Client: The target is a tetratricopeptide repeat protein from Planctomycetota: MNHGTDARGIENNQKDRTRTNMTTRLEKLNQMLEREPQDAFLNFGVAMELVKAEDYAGAVARFDRLLSIDPDYTAGYHHKALAQLALDRIAEAQATLEAGVEAARRVDNAHALAEMSELLARVRATPR
The starting binder is a nanobody: EVQLVESGGGLVQAGGSLRLSCVASGIGASVNGMAWYRQPPGNERDWVATIIGKFIFYADSVKGRFTVSRDNAKNTLYLQMNSLEPEDTATYYCWDLWKEIWGQGTLVTVSS

This is the structural model for those sequences.
């Protein structure tokens, strides 16, 4: 039950603790999703647990579901693009960032706009 | 929670080299998506480099002189700085692209 939530015994070896904590947290998020499958925040939480596990392909799929539910979820575009870059999918990351910039403009989120615009510029400058 | 700790700063003469480290620790720590920034004394924080997956991006001012690398097994990000100039004097920070957190910084002073 509490296998990974206890901080005792976890020092510089973060991998075992991270994996155990992620499994428990992911199980709890999935339980909540059974009741609220269209909740954007819960879907973002699942995607982030997959990122922590370095399951970037699974994270991209979950970010896609998140963005189908809430296409204005600016953090979803940014993190999806990062996961796509981690997967060597730079053309897809560029398209995701372009959509994310548009979403940031729609909701007037200047911080998200600046953040994704800077990364988009760097991605666009990269030879393919 | 994740913490970032930079080290390796110090005083070096122009033309010299330093290697900075940024260790990520805590639950969920990783160095897959990281950046280096620097803040010269009395100035704004400037972007230096970004690493995500196999992609590495550099500011024009450091291309060819600075190299980013990482050791995923140690959750450690590196910045190798060669051919240092007095204009490289700054506090250097690492930044986690996913968690949007800063380290505490490490001071690099390049004397002429």
């Amino acid at each position: 039950m509490n296998h990974g939530t206890d901080a005792r015994g976890i020092e510089n070896n973060q991998k075992d603790r991270t994996r155990t904590n992620m499994t428990t947290r992911l199980e709890k998020l999935n339980q909540m999703l059974e009741r609220e499958p269209q909740d954007a925040f819960l879907n973002f939480g699942v995607a982030m647990e997959l990122v922590k596990a370095e399951d970037y392909a699974g994270a991209v799929a979950r970010f896609d579901r998140l963005l189908s539910i809430d296409p204005d979820y600016t953090a979803g575009y940014h993190h999806k693009a990062l996961a796509q870059l981690a997967l060597d999918r730079i053309a897809e990351a560029q398209a995701t960032l372009e959509a994310g910039v548009e979403a940031a403009r729609r909701v007037d989120n200047a911080h998200a706009l600046a953040e994704m615009s800077e990364l988009l510029a760097r991605v666009r400058a990269t030879p393919r | 929670e994740v913490q970032l700790v930079e080290s390796g700063g110090g005083l070096v003469q122009a033309g010299g080299s330093l290697r900075l480290s940024c260790v990520a620790s805590g639950i969920g720590a990783s160095v897959n998506g990281m950046a280096w920034y620097r803040q010269p004394p009395g100035n704004e924080r400037d972007w230096v480099a970004t690493i995500i997956g196999k992609f590495i991006f550099y500011a024009d001012s450091v291309k060819g002189r600075f190299t980013v690398s990482r050791d995923n097994a140690k959750n450690t990000l590196y910045l190798q700085m060669n051919s240092l100039e007095p204009e490289d004097t700054a506090t250097y920070y690492c930044w986690d692209l996913w968690k949007e957190i800063w380290g505490q910084g490490t001071l690099v002073t390049v004397s002429s």
All structures here are modelled, and every stated effect on binding comes from a computed interface score, not an experiment. The first variant combines G28E, F55W and W98P. How does it bind compared with the incumbent, here the starting design?

Consultant: Counting sequentially along the chain, Gly28 is in CDR1 and grazes the target's Thr18. Phe55, in CDR2, lies against target Leu85, Asp88, Ile90 and Thr126. Trp98, in CDR3, covers target Val51, Tyr56, His79, Leu82 and Ala83, and its backbone hydrogen-bonds to His79. The variant is predicted to bind far more weakly, so the incumbent stays. Trp55 keeps most of its contacts and hydrogen-bonds to Asp88, but Glu28 finds no steady partner and Pro98 reaches only Val51. Proline is probably too small to replace the tryptophan's broad aromatic surface.

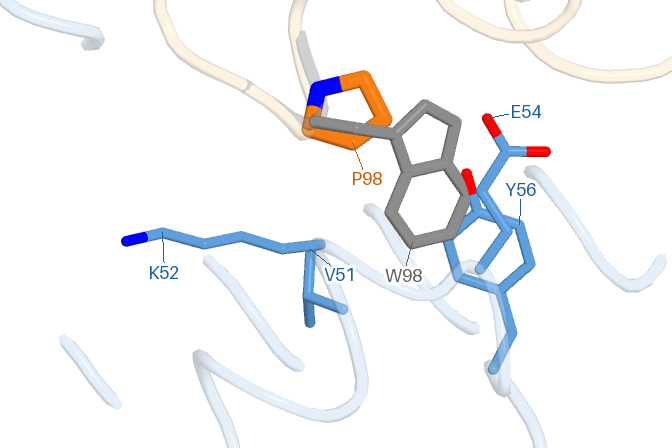
Close-up of W98P near target Val51 and Tyr56, with the old side chain gray, the new one orange and the target's residues blue. Throughout, dashed lines are the polar contacts of just the one model drawn; the text counts only contacts that most of the models share.

Client: Next is I27V, T50S and I52L. Which way does binding move?

Consultant: Ile27 in CDR1 brushes target Gln14, Thr18 and Asn21. In CDR2, Thr50 brushes target Arg122, while Ile52 sits firmly on target Leu82 and Leu85. The direction is sharply downward: binding is predicted to deteriorate, and the incumbent stays. The model finds no reliable placement for the new side chains, so contacts can't explain the loss. All three swaps are conservative, which suggests that the fit here is sensitive to shape.

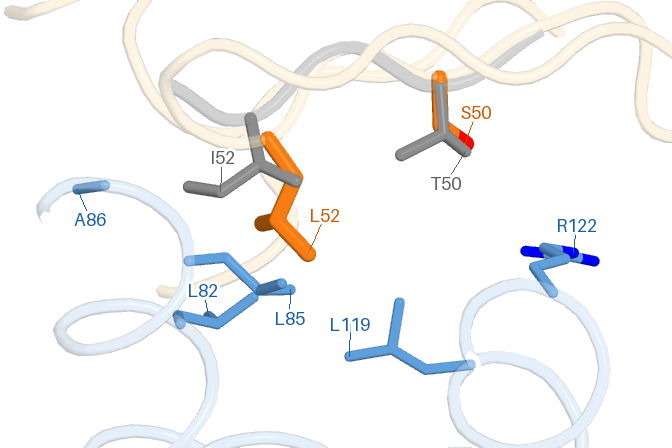
Close-up of I52L and T50S near target Leu82, Leu85 and Arg122.

Client: Now A29S, W98F and K99N. An improvement or a regression?

Consultant: Ala29 in CDR1 and Lys99 in CDR3 have no steady contact with the target, while Trp98 has the broad contacts already described. The prediction is an improvement, and this variant becomes the incumbent. Phe98 stays against target Val51, Tyr56 and Leu82, Asn99 grazes target Lys52, and Ser29 still touches nothing. A smaller aromatic ring may suit the pocket better, though the three mutations can't be separated.

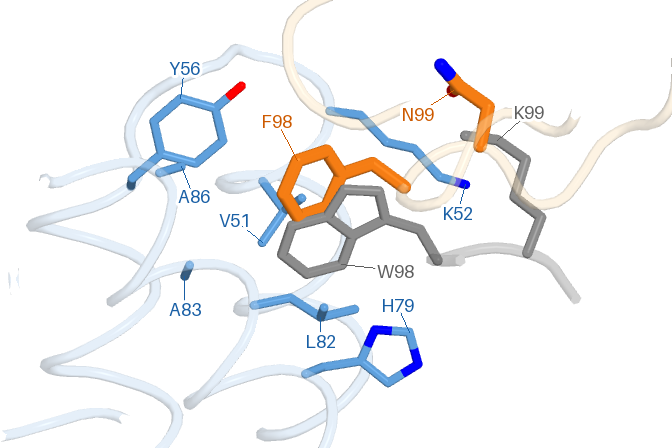
Close-up of W98F and K99N near target Val51, Tyr56 and Leu82.

Client: From that incumbent, I27L, F98Y and N99W. Should I prioritize it?

Consultant: Ile27 now rests on target Thr18, Phe98 on Val51, Tyr56 and Leu82, and Asn99 only grazes Lys52. No, deprioritize it: predicted binding falls a long way, and the incumbent stays. Contacts are actually gained: Leu27 reaches target Gln14, Arg17 and Thr18, and Trp99 covers Thr18, Met22 and Lys52. Tyr98, however, loses Leu82, as does the binder's Ile52. The tyrosine's added hydroxyl may sit poorly in a greasy site.

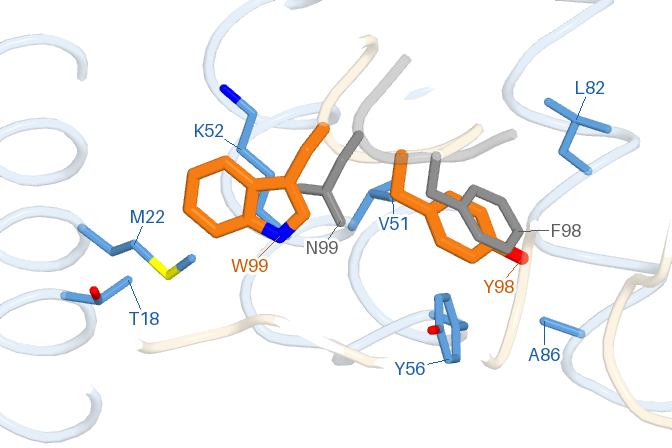
Close-up of F98Y and N99W near target Thr18, Lys52, Tyr56 and Leu82.

Client: Then N32H, F57Y and F98L. How does that variant compare?

Consultant: Asn32 in CDR1 hydrogen-bonds to target Tyr56, Phe57 in CDR2 lies on target Arg122, and Phe98 holds its three contacts. The variant is predicted to bind much more weakly than the incumbent, which stays. The binder settles elsewhere on the target: His32 meets Phe41, Tyr57 meets Met32, and Leu98 lies on Phe41, Phe44 and Gly45, with its backbone hydrogen-bonded to Lys52. Losing the aromatic ring at 98 may loosen the original placement, but the other two mutations could contribute.

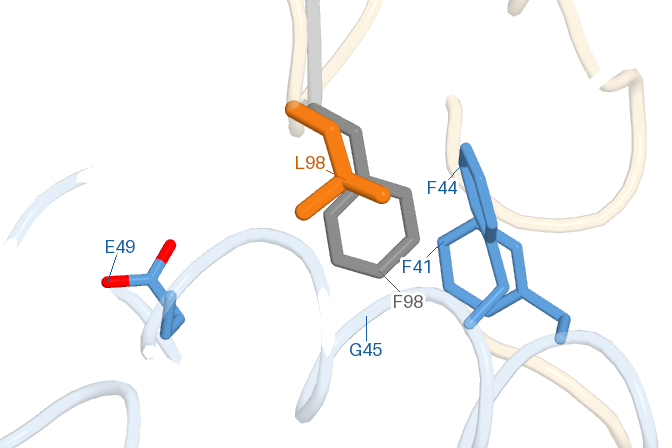
Close-up of F98L near target Phe41, Phe44 and Gly45.

Client: What direction does binding take with I52Q, F57L and L97I?

Consultant: Ile52 rests on target Leu82, Leu85 and Ala86, Phe57 on Arg122, and Leu97 in CDR3 lightly touches His79 and Leu82. Downward, by a large margin, according to the prediction; the incumbent stays. No new contacts can be read with confidence. One plausible factor is polar glutamine replacing a greasy side chain among leucines.

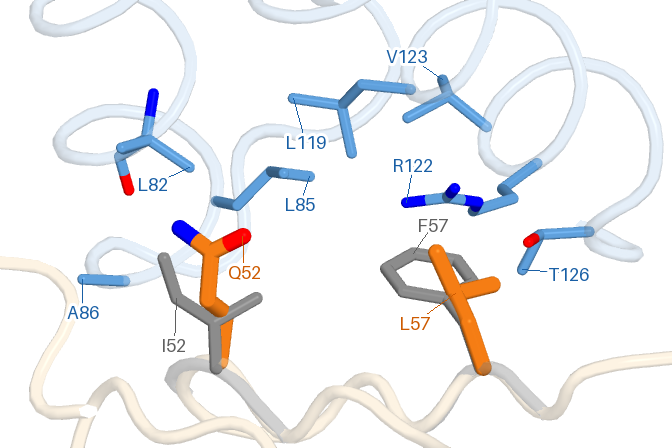
Close-up of I52Q and F57L near target Leu82, Leu85 and Arg122.

Client: Is the variant with I52Y, G53N and F55I an improvement or a regression?

Consultant: Ile52 has the same three target contacts, neighbouring Gly53 skims Leu85 and Ala86, and Phe55 lies against Leu85, Asp88, Ile90 and Thr126. It is a large predicted regression, and the incumbent stays. The new side chains have no trustworthy placement. Tyrosine may be too bulky at 52, while isoleucine gives up the aromatic ring at 55.

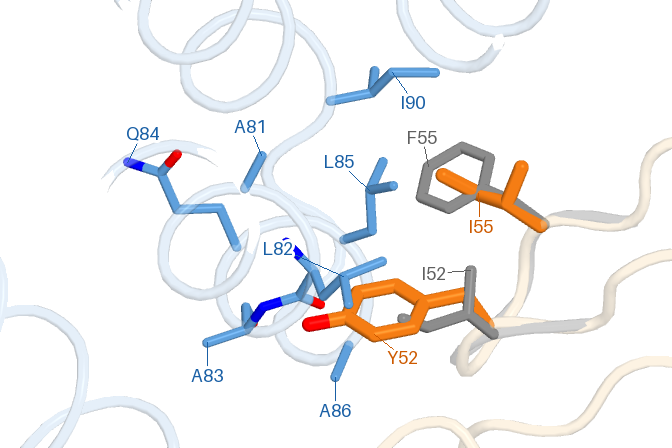
Close-up of I52Y and F55I near target Leu82, Leu85 and Ile90.

Client: Should G28R, G53I and L97F be prioritized?

Consultant: All three old residues touch the target lightly: Gly28 at Lys52, Gly53 at Leu85 and Ala86, Leu97 at His79 and Leu82. No, deprioritize it, because predicted binding drops steeply. The incumbent stays. The modelled contacts are too uncertain to explain why, but Arg28 would bring positive charge towards the target's positive Lys52, and all three side chains grow.

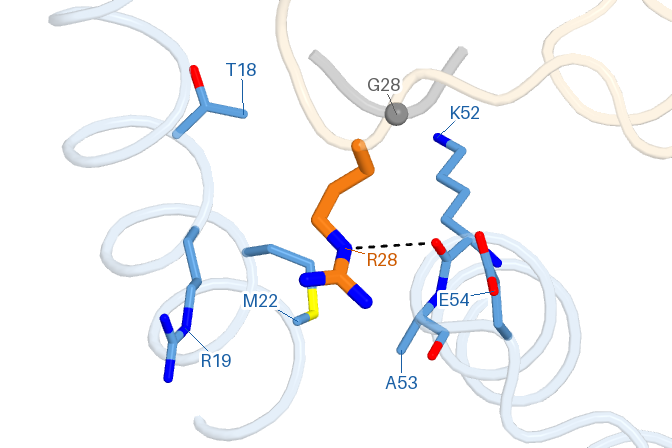
Close-up of G28R near target Thr18, Met22 and Lys52.

Client: Next, F57K and E100K. Is this variant's predicted binding tighter or weaker?

Consultant: Phe57 lies on target Arg122. Glu100 in CDR3 merely grazes His79, and in the starting design it sits near the target's like-charged Glu115. The variant is predicted to bind more tightly than the incumbent and takes its place. Lys57 stays on Arg122 and its side chain hydrogen-bonds to the backbone of target Ala125, while Lys100 forms a salt bridge with Glu115. Replacing a like charge with an opposite one is a likely contributor, though neither mutation is tested alone. The binder's Lys54 loses its salt bridge to target Asp88 in the process.

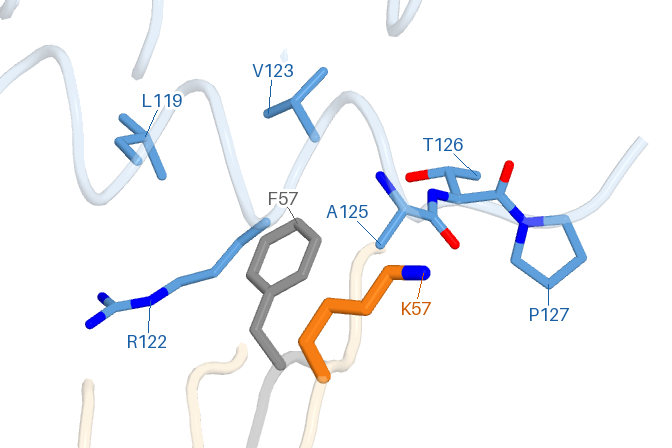
Close-up of F57K near target Arg122, Val123 and Ala125.

Client: From this new incumbent, S30N, F55Y and K57F. Any directional change?

Consultant: Ser30 in CDR1 skims target Glu54 and Tyr56. Phe55 now lies on target Leu85, Ile90, Arg122 and Val123, and Lys57 has the contacts just described. No directional change: predicted binding is about the same, so the incumbent stays. Tyr55 hydrogen-bonds to Asp88, the Lys54 salt bridge to Asp88 returns, and Phe57 keeps Arg122 but not the hydrogen bond to Ala125. Gains and losses may roughly cancel.

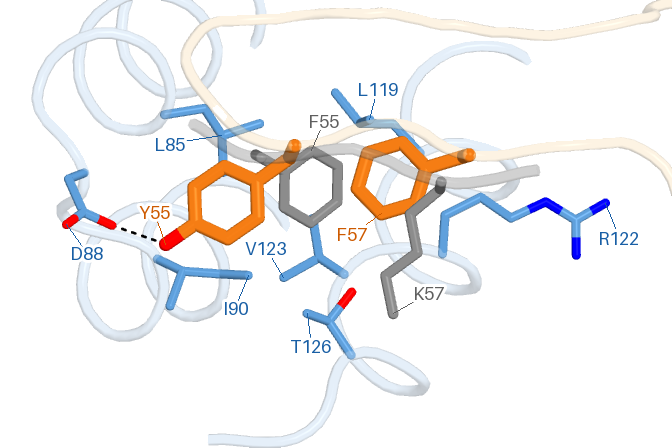
Close-up of F55Y and K57F near target Asp88, Ile90 and Arg122.

Client: And S30N with F55Y, leaving Lys57 in place? Improvement or regression?

Consultant: The old contacts of Ser30 and Phe55 are as before. This is predicted to be a large regression, and the incumbent stays. Tyr55 keeps Leu85 and Ile90 and adds Thr126, but has no hydrogen bond to Asp88, and Lys57 loses its bond to Ala125. The previous variant differs only by K57F, so with Asn30 and Tyr55 present, phenylalanine at 57 is predicted to be much better than lysine. Tyr55 and Lys57 seem to be poor partners.

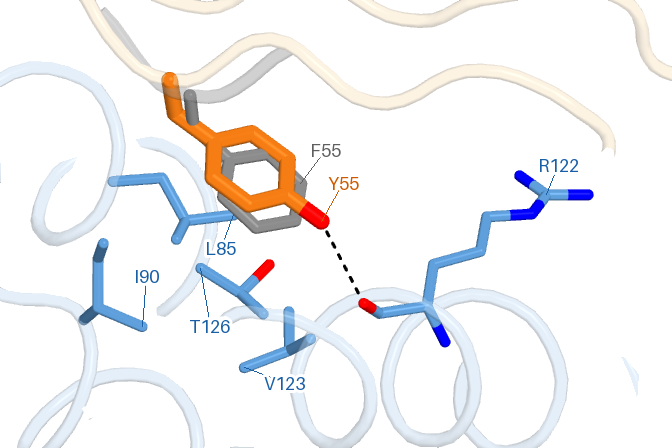
Close-up of F55Y near target Leu85, Ile90 and Thr126.

Client: Adding G33S to that pair gives S30N, G33S and F55Y. Should I prioritize it?

Consultant: Gly33 in CDR1 has no steady target contact, and Ser30 and Phe55 start from the same contacts as before. No, deprioritize it: predicted binding again falls far below the incumbent, which stays. The new contacts can't be placed reliably. Since the pair without G33S also falls far, this says little about Ser33 itself.

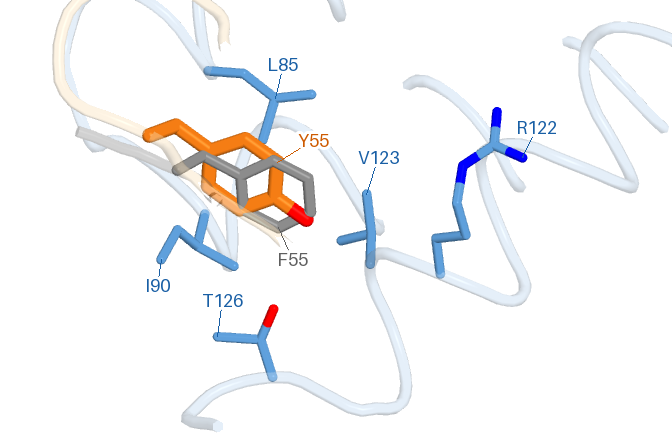
Close-up of F55Y near target Leu85, Ile90 and Arg122.

Client: How does the variant with I27L, G28D and L97I bind?

Consultant: Ile27 brushes target Thr18 and Asn21, Gly28 brushes Thr18 and Lys52, and Leu97 sits on Leu82. The variant is predicted to bind more weakly, a plain loss rather than a large one, and the incumbent stays. Asp28 forms a salt bridge with target Arg25 and lies on Lys52, Leu27 grazes Asn21 and Arg25, and Ile97 keeps Leu82. Yet Phe98 loses its backbone hydrogen bond to His79 and its contact with Ala83. The new charge pairing apparently doesn't make up for that.

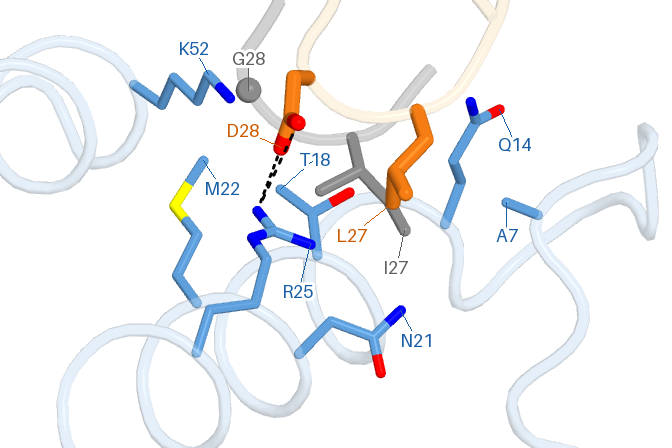
Close-up of G28D and I27L near target Thr18, Arg25 and Lys52.

Client: Which way does G26V, T50P and L97R go?

Consultant: Gly26 in CDR1 touches nothing steadily, Thr50 brushes target Arg122, and Leu97 rests on Leu82. Steeply downward in the prediction, so the incumbent stays. The model gives no dependable new contacts. A charged arginine replacing leucine beside a target leucine is a reasonable suspect, but not an isolated one.

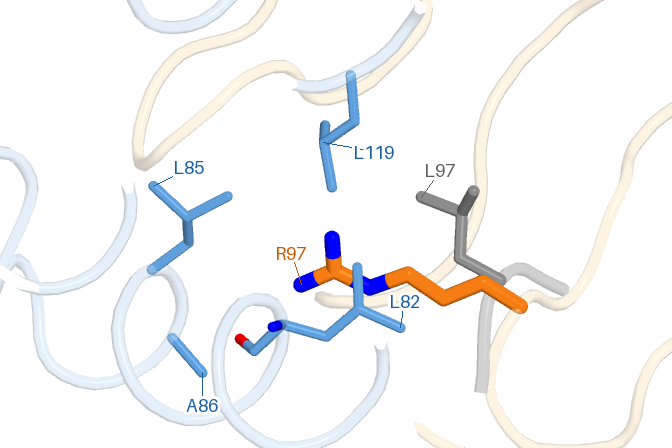
Close-up of L97R near target Leu82, Leu85 and Ala86.

Client: K57Q, F98I and K100Y: improvement or regression?

Consultant: Lys57 touches target Arg122 and hydrogen-bonds to the Ala125 backbone. Phe98 covers Val51, Tyr56, Leu82 and Ala83, with its backbone bonded to His79, and Lys100 pairs with Glu115. The prediction is a large regression; the incumbent stays. Gln57 hydrogen-bonds to Thr126 and Tyr100 to His78 and His79, but Ile98 retains only Val51 and the salt bridge is gone. Loss of the aromatic ring and of the charge pair may both matter.

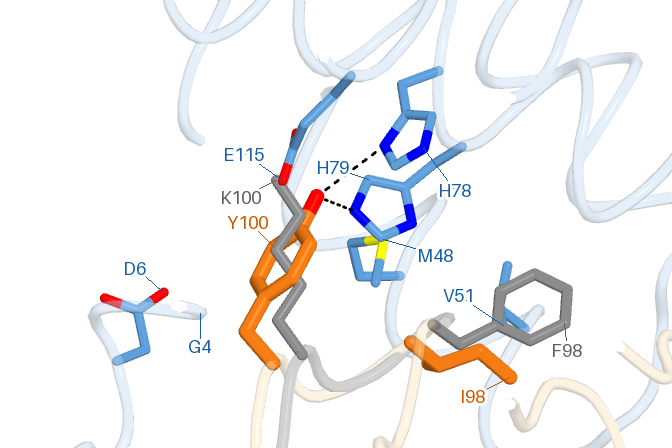
Close-up of F98I and K100Y near target Val51, His78, His79 and Glu115.

Client: Should I prioritize S30N, K57F and W95E?

Consultant: Ser30 grazes target Glu54 and Tyr56, Lys57 has its Arg122 and Ala125 contacts, and Trp95 in CDR3 has no steady contact. Yes, prioritize it: binding is predicted to rise, and this becomes the incumbent. Phe57 lies on Arg122 and Val123, Asn30 grazes Val51 and Lys52 as well, and the binder's Ile52 regains Leu82. Glu95 still touches nothing, so contacts don't show what it contributes. Phe57 probably helps by giving the site more greasy surface, but the mutations aren't separated.

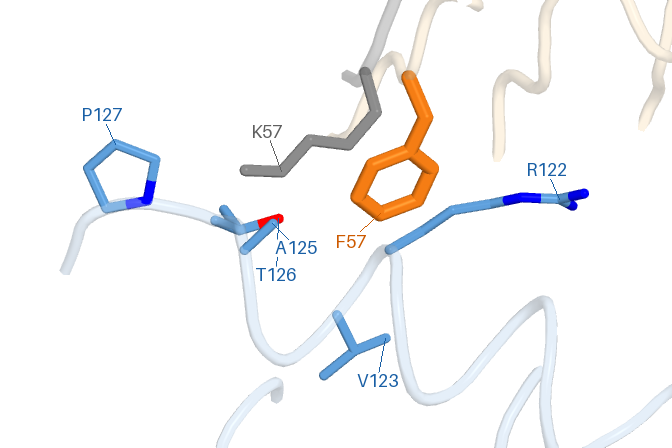
Close-up of K57F near target Arg122, Val123 and Ala125.

Client: From there, I27E, N30E and I52N. Does predicted binding rise or fall?

Consultant: Ile27 lies on target Asn21, Asn30 grazes Val51, Lys52, Glu54 and Tyr56, and Ile52 sits on Leu82, Leu85 and Ala86. The variant is predicted to bind far more weakly than the incumbent, which stays. No new contact is reliably placed. Polar asparagine among the target's greasy residues at 52 is a likely problem, and Glu30 would also come near the like-charged Glu54.

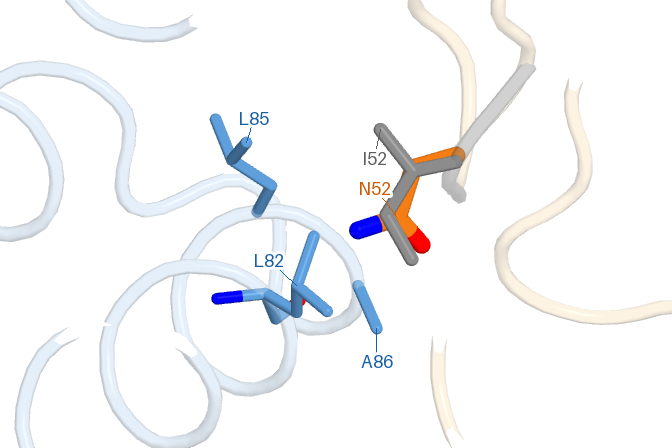
Close-up of I52N near target Leu82, Leu85 and Ala86.

Client: Which design is best overall?

Consultant: The incumbent with Ser29, Asn30, Glu95, Phe98, Asn99 and Lys100, and with Phe57 as at the start. It is predicted to bind far better than the starting design: EVQLVESGGGLVQAGGSLRLSCVASGIGSNVNGMAWYRQPPGNERDWVATIIGKFIFYADSVKGRFTVSRDNAKNTLYLQMNSLEPEDTATYYCEDLFNKIWGQGTLVTVSS

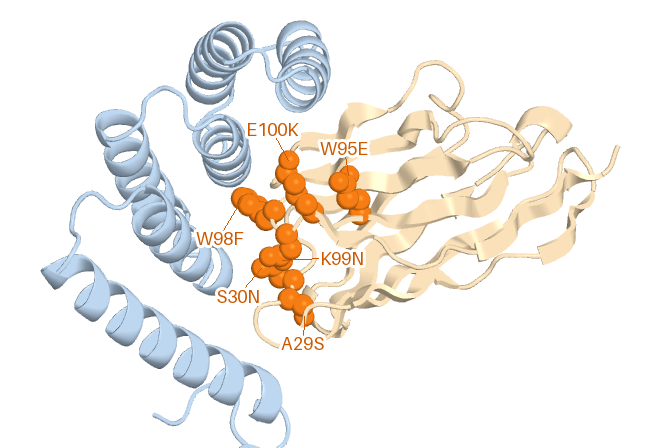
The whole final complex, with the target pale blue, the binder pale orange and the side chains that differ from the start shown as orange spheres.

Client: So what does this target want from a binder?

Consultant: The predictions favor a greasy, well-fitted centre with a few polar contacts around it. At 98, use phenylalanine, which meets target Val51, Tyr56, Leu82 and Ala83; variants with proline, tyrosine, leucine or isoleucine there are all predicted to fall far. At 52, keep isoleucine against Leu82, Leu85 and Ala86, since every variant with leucine, glutamine, tyrosine or asparagine drops sharply in the predictions. Keep leucine at 97, where isoleucine, phenylalanine and arginine appear only in losing variants.

At 55, phenylalanine is the safest choice. Tyrosine holds level only alongside Phe57. At 57, phenylalanine suits Arg122 and Val123; lysine takes part in one predicted gain but fares badly beside Tyr55. At 100, a positive charge suits Glu115. Asn32, bonded to Tyr56, and Trp47, a framework residue resting on Arg122, also belong to the final interface, though Trp47 is never varied.

Avoid polar side chains at 52 and charge at 28, where variants with either sign lose. Most of these mutations are tested in combination, so treat the single-position lessons as leanings, not proofs.